# Mutating an antibody Fv against a KTSC domain-containing protein

The target is a KTSC domain-containing protein from Pseudomonadota.

Target sequence (residues written without a prefix): MEMKLVNAGKLRAIGYDAGGRILRVEFDDRRLVEYAGVPSETWRRLSTAGSMWSFFRDNIEDEYAARRVK

Starting Fv (heavy chain H: and light chain L:, each numbered sequentially): VH: QVQLQQSGPELVRPGVSVKISCKGSGYKFINHYMHWVKQSHAESLEWIGVIFILNGDINYNQKFKDKATMTVDISSSTAYLELARLTSEDSAIYYCARMKSGIFSFAYWGQGTLVTVSS VL: DIVMTQTPKFLLVSAGDKVTITCKASQSIDDELTWYQQKPGQSPKLLIYYASNRFTGVPDRFTGSGYGTDFTFTISTVQAEDLAVYFCQQNEDDVLTFGGGTKVEIK

Every structure and binding effect here comes from a model that predicts the complex and scores its interface, and none is measured.

## Trial 1: H:N31K + H:G102N

H:N31K + H:G102N scores far below the starting design. In CDR-H1, H:N31 originally lies against Y64 and hydrogen-bonds to the backbone of E63 and A65, while H:G102 in CDR-H3 only grazes Y35 and A66. The model cannot place the variant reliably, so its contacts and the share of each mutation are unknown.

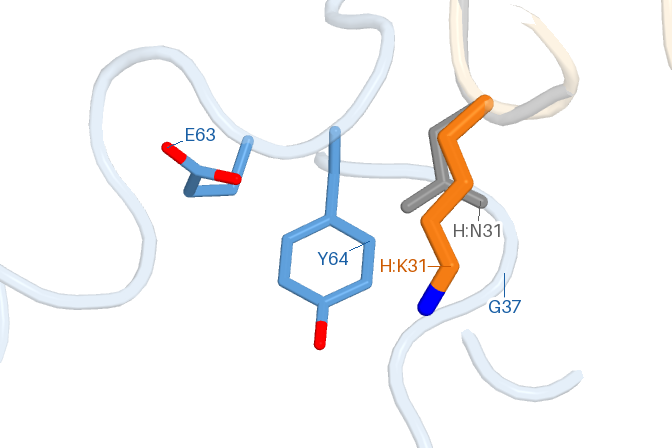
H:N31K near G37, E63 and Y64, with the old side chain in gray, the new one in orange and target residues in blue. These views use one predicted model apiece and draw its polar contacts as dashes; the description keeps to bonds found in a majority of the models.

## Trial 2: H:K100R

H:K100R is expected to enhance affinity over the starting design and is carried forward. The CDR-H3 lysine merely rests against D62. Arginine keeps that contact and forms salt bridges with E61 and D62. Since the charge is unchanged, the gain probably comes from geometry: the broad guanidinium group can span neighboring carboxylates.

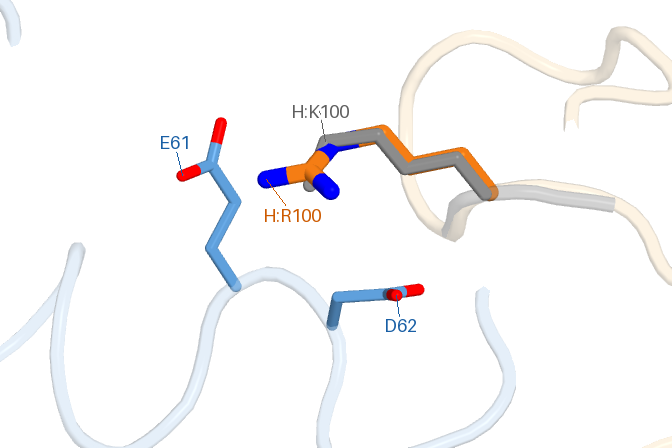
H:K100R beside target residues E61 and D62.

## Trial 3: H:H32F + L:N91E

With H:H32F + L:N91E, the Fv scores far below the best design so far. Phenylalanine sits against D62, E63 and Y64 but cannot make the histidine's hydrogen bond to the D62 backbone. In CDR-L3, L:N91 brushes R68, whereas the glutamate finds no lasting partner. A new salt bridge from L:D31 to R68 does not compensate. The lost hydrogen bond is a plausible cost, though either mutation could be responsible.

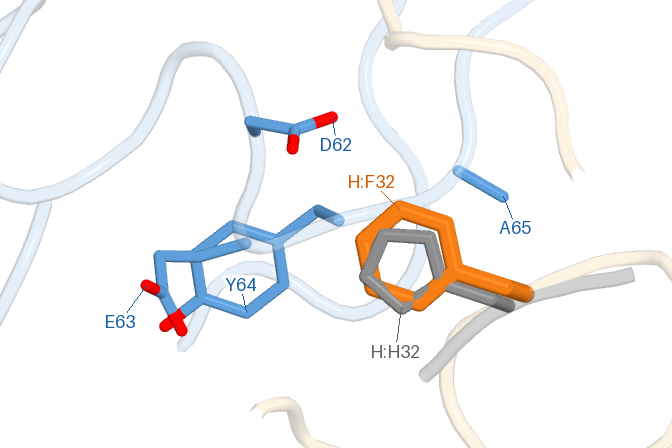
H:H32F with the target stretch from D62 to A65.

## Trial 4: L:E92Q

L:E92Q scores about level with the best design so far and is not kept. The CDR-L3 glutamate forms a salt bridge with K70, while the neutral glutamine only skims R68 and K70. This bridge seems to add little, perhaps because K70 is the last residue of the target chain and is likely to be mobile and solvated.

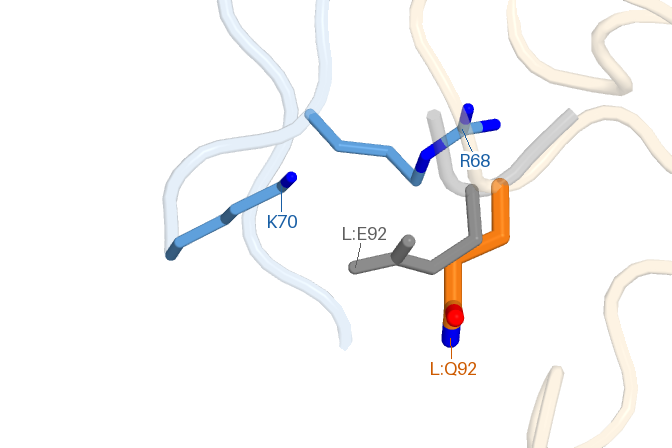
L:E92Q alongside target residues R68 and K70.

## Trial 5: H:Y33A + H:S101Q

H:Y33A + H:S101Q is expected to reduce affinity sharply. Alanine removes the CDR-H1 ring that covers A65. In CDR-H3, glutamine retains the serine's main-chain hydrogen bond to D62, but bonds to the backbone of A66 instead of Y64 and presses against D62, Y64, A65 and A66. H:N31 also loses its hold on Y64 and A65, suggesting that the missing ring, the added bulk or both unsettle CDR-H1.

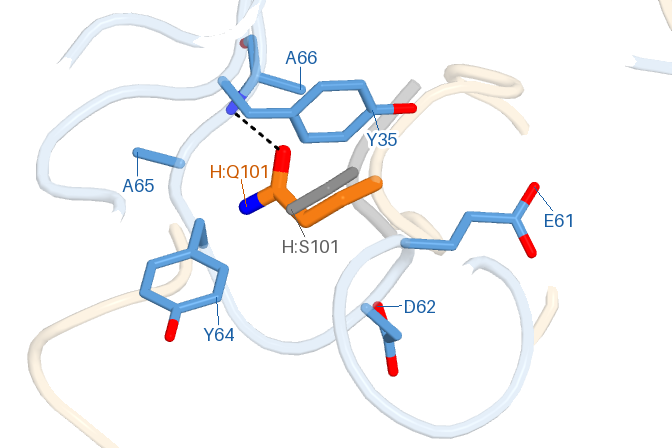
H:S101Q among target residues D62, Y64, A65 and A66.

## Trial 6: L:E32W + L:Y50L

The pair L:E32W + L:Y50L scores below the best design so far. Tryptophan in CDR-L1 still lies against R68 but gives up the glutamate's salt bridge. In CDR-L2, leucine loses the tyrosine's contact with R31 and hardly reaches R68. The L:D31 salt bridge moves from R31 to R68, so the drop may reflect a looser hold on R31, although the mutations are not tested separately.

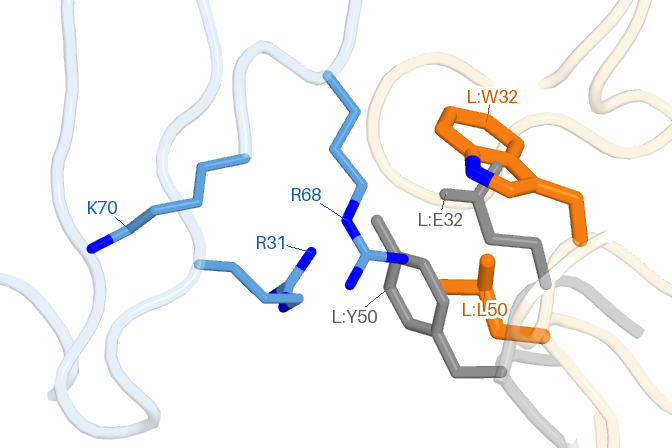
L:E32W + L:Y50L near target residues R31, R68 and K70.

## Trial 7: H:S101D

On its own, H:S101D is expected to reduce affinity greatly. Serine hydrogen-bonds to the Y64 backbone and, through its own main chain, to D62. The aspartate variant yields no trustworthy complex. A likely reason is that this site suits a small hydroxyl, and a carboxylate adds bulk, cannot donate a hydrogen bond and brings negative charge close to E61 and D62.

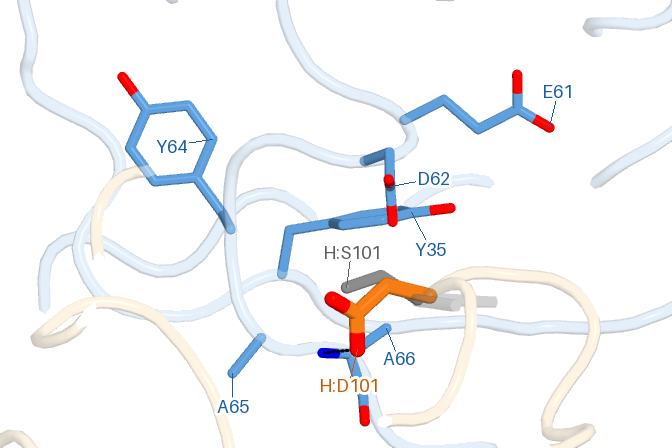
H:S101D with target residues Y35, E61, D62 and Y64.

## Trial 8: H:S101E + L:N91R

H:S101E + L:N91R scores far below the best design so far. Like glutamine before it, glutamate trades the serine's bond to the Y64 backbone for one to A66 and leans on D62, Y64, A65 and A66. L:R91 loses the asparagine's faint contact with R68, although L:D31 and L:Y50 now engage that residue. Crowding at H:101 would fit the earlier results, but an arginine near R68 may also be unfavorable.

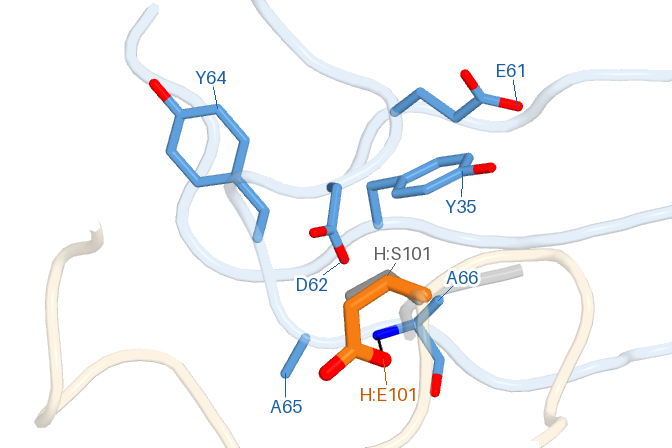
H:S101E amid target residues E61, D62, Y64 and A66.

## Trial 9: H:Y33V

H:Y33V is expected to reduce affinity. The tyrosine lies over A65, which the shorter valine scarcely reaches. Because this mutation is made alone, it suggests that hydrophobicity is not enough here and that covering the small target alanine takes a side chain with reach.

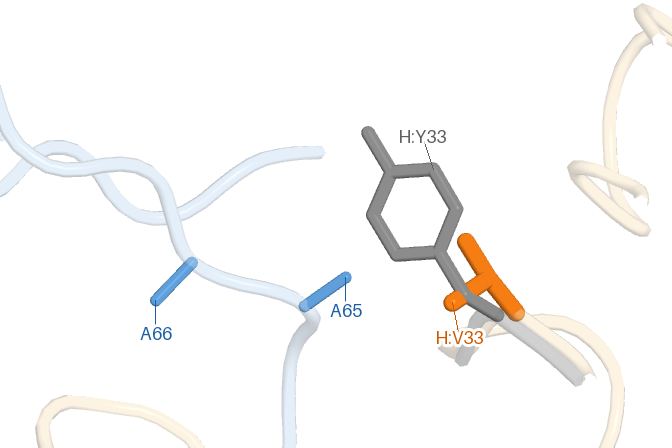
H:Y33V next to target residues A65 and A66.

## Trial 10: H:R98N + L:N91R

The variant H:R98N + L:N91R scores far below the best design so far. It removes the CDR-H3 arginine that forms a salt bridge with D62 and puts a positive charge where L:N91 lightly meets R68. Both changes plausibly worsen the charge match, but the predicted complex is too uncertain to show what either new residue does.

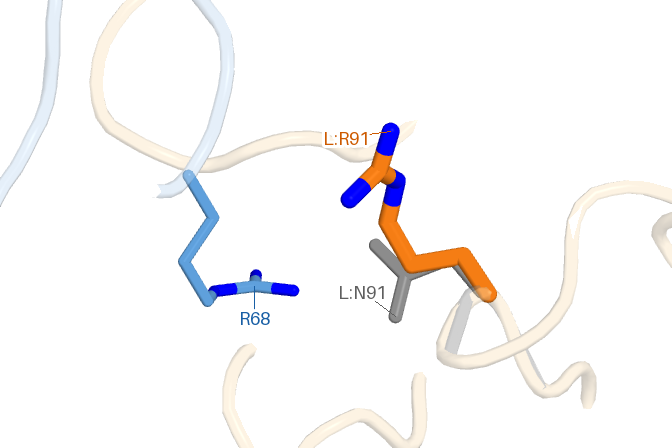
L:N91R near target residue R68, with the variant overlaid on the earlier design's pose.

## Trial 11: H:N31M + H:F104Y

Together, H:N31M + H:F104Y are expected to reduce affinity. Methionine preserves the contact with Y64 and the main-chain bond to A65 but loses the hydrogen bond to the E63 backbone. In CDR-H3, H:F104 nestles against V33, A66, R67 and R68, whereas tyrosine only grazes A66. L:E32 also loses its packing against R68. Any of these losses could outweigh the new salt bridge between H:K28 and E63.

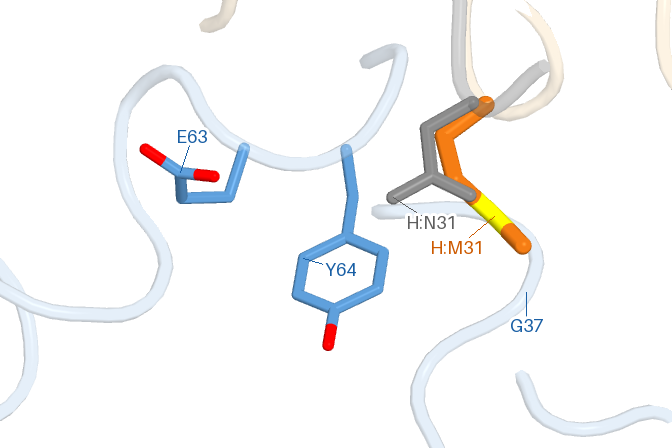
H:N31M beside target residues G37, E63 and Y64.

## Trial 12: H:M99E + L:E32Y

H:M99E + L:E32Y scores far above the best design so far, and both mutations are carried forward with H:K100R. In CDR-H3, methionine makes only glancing contact with D62, as does glutamate with D62 and A66. L:Y32 stays against R68 without the former salt bridge.

These direct contacts do not explain the gain. Elsewhere, H:Y33 gains a hydrogen bond to the A66 backbone, H:F52 meets A36, and the L:E92 main chain bonds to R68. The pair may help the whole Fv seat better, but neither mutation can be credited alone.

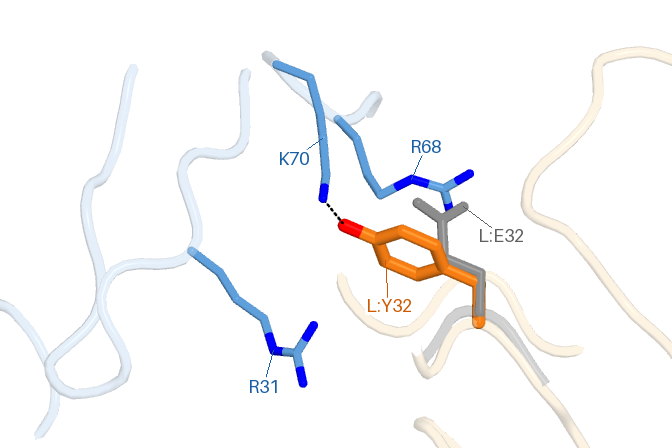
L:E32Y with target residues R31, R68 and K70.

## Trial 13: H:S101N + L:E92P

H:S101N + L:E92P is expected to reduce affinity by a wide margin. Asparagine keeps the serine's hydrogen bonds while pushing up against D62. Proline touches R68 but loses the main-chain bond that L:E92 makes to it. The bonds from H:H32 and H:Y33 to the backbone of D62 and A66, respectively, also disappear. Extra bulk at H:101 may disturb CDR-H1, and proline may constrain CDR-L3 unfavorably.

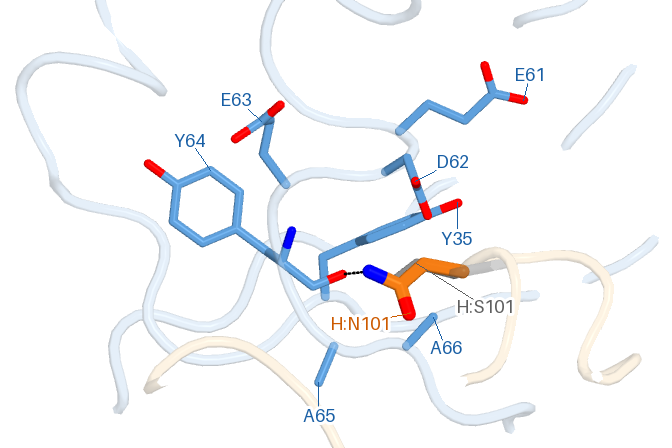
H:S101N near target residues Y35 and E61 through A66.

## Trial 14: H:G102P + H:F104E

H:G102P + H:F104E scores above the best design so far, and both mutations are kept. Where glycine only skims the target, proline fits against F27, V33 and E61. H:E104 exchanges the phenylalanine's broad packing for a salt bridge with R67, which it still lies against, and a hydrogen bond to the R68 backbone.

R67 also gains a salt bridge from H:E99 and contact with H:Y33, while the bridges from H:R100 to E61 and from L:D31 to R31 are lost. The added nonpolar contact, a stiffer loop and the acidic partners for R67 may all contribute.

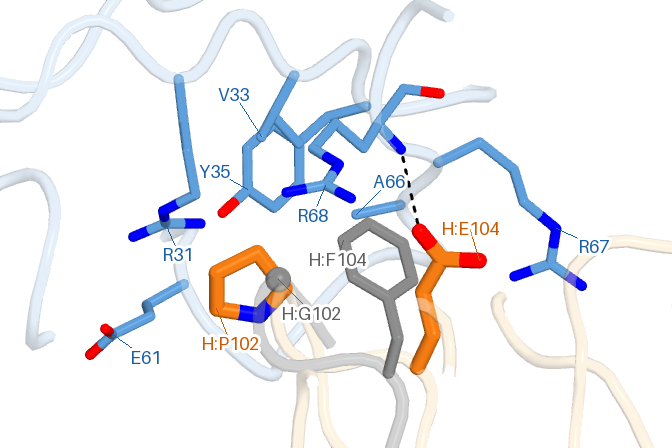
H:G102P + H:F104E among target residues V33, E61, R67 and R68.

## Trial 15: H:L54Y + H:E104Y

With H:L54Y + H:E104Y, the design scores far below the best design so far. In CDR-H2, tyrosine settles against G37, which leucine hardly reaches. H:Y104 lies along A66, R67 and R68 and keeps the bond to the R68 backbone, but cannot form a salt bridge with R67.

H:Y33 gains a hydrogen bond to R67, and the light chain gains contacts with R31. However, L:D31 and L:Y32 lose their polar bonds to R68, and L:Y32 leaves K70. A poorer match to the basic C-terminus is a plausible cause, though H:L54Y may share the blame.

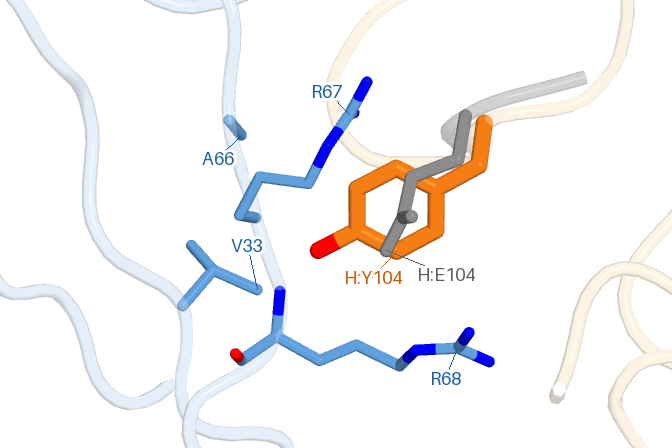
H:E104Y beside target residues V33, A66, R67 and R68.

## Trial 16: H:S101F + H:E104Y

H:S101F + H:E104Y is expected to reduce affinity severely. Beforehand, H:S101 bonds to D62 and to the backbone of Y64 and A66, while H:E104 pairs with R67. No dependable placement emerges for the variant, so a clash from the phenylalanine and the loss of the charge pair remain inferences.

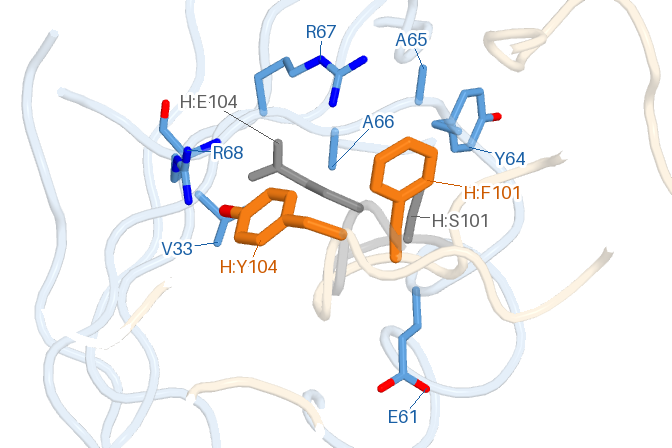
H:S101F + H:E104Y with target residues V33, E61 and Y64 through R68.

## Final design: H:M99E + H:K100R + H:G102P + H:F104E + L:E32Y

The best design overall comes from trial 14. It scores far above the starting Fv, and its interface is predicted with confidence.

Final sequence: VH: QVQLQQSGPELVRPGVSVKISCKGSGYKFINHYMHWVKQSHAESLEWIGVIFILNGDINYNQKFKDKATMTVDISSSTAYLELARLTSEDSAIYYCARERSPIESFAYWGQGTLVTVSS VL: DIVMTQTPKFLLVSAGDKVTITCKASQSIDDYLTWYQQKPGQSPKLLIYYASNRFTGVPDRFTGSGYGTDFTFTISTVQAEDLAVYFCQQNEDDVLTFGGGTKVEIK

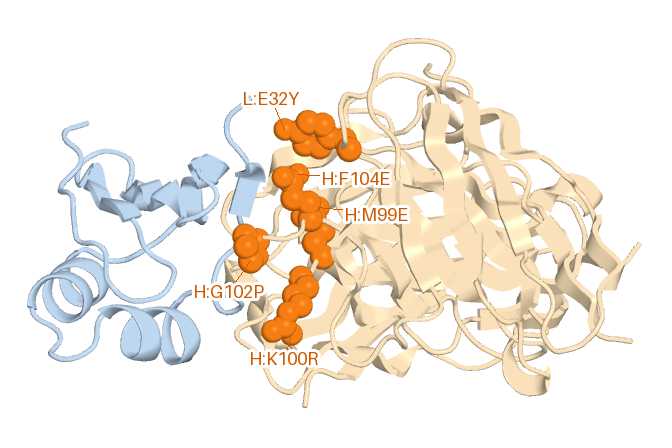
The whole final complex, with the target in pale blue, the binder in pale orange and side chains that differ from the start as orange spheres.

## What this target wants from a binder

The predictions favor a binder that follows the target from E61 to K70, matching its acidic start, accessible backbone and basic end.

At the acidic start, H:R98 supplies a salt bridge to D62 and H:Y108 a hydrogen bond. Arginine scores above lysine at H:100, although its salt bridges do not persist in the final model. Nearby, H:P102 offers a compact nonpolar surface to F27 and V33.

Along the backbone, the predictions favor a small hydrogen-bonding residue at H:101. Every variant that replaces this serine scores far lower, though only aspartate is tested alone. H:N31 adds backbone hydrogen bonds, H:H32 lies against E63 and Y64, and the aromatic rings of H:Y33 and H:F52 cover A65.

At the basic end, the favored design pairs H:E99 and H:E104 with R67 and surrounds R68 with the acidic L:D31 and the aromatic L:Y32 and L:Y50. The changes at H:99, H:102, H:104 and L:32 are supported only in pairs, and the charge on L:E92 appears dispensable where tested.

The predictions argue against bulk or negative charge at H:101 and against a short side chain at H:33. On the weaker evidence of paired mutations, they also disfavor tyrosine at H:104, charged residues at L:91, proline at L:92, and replacing H:N31, H:H32, H:R98 or L:Y50.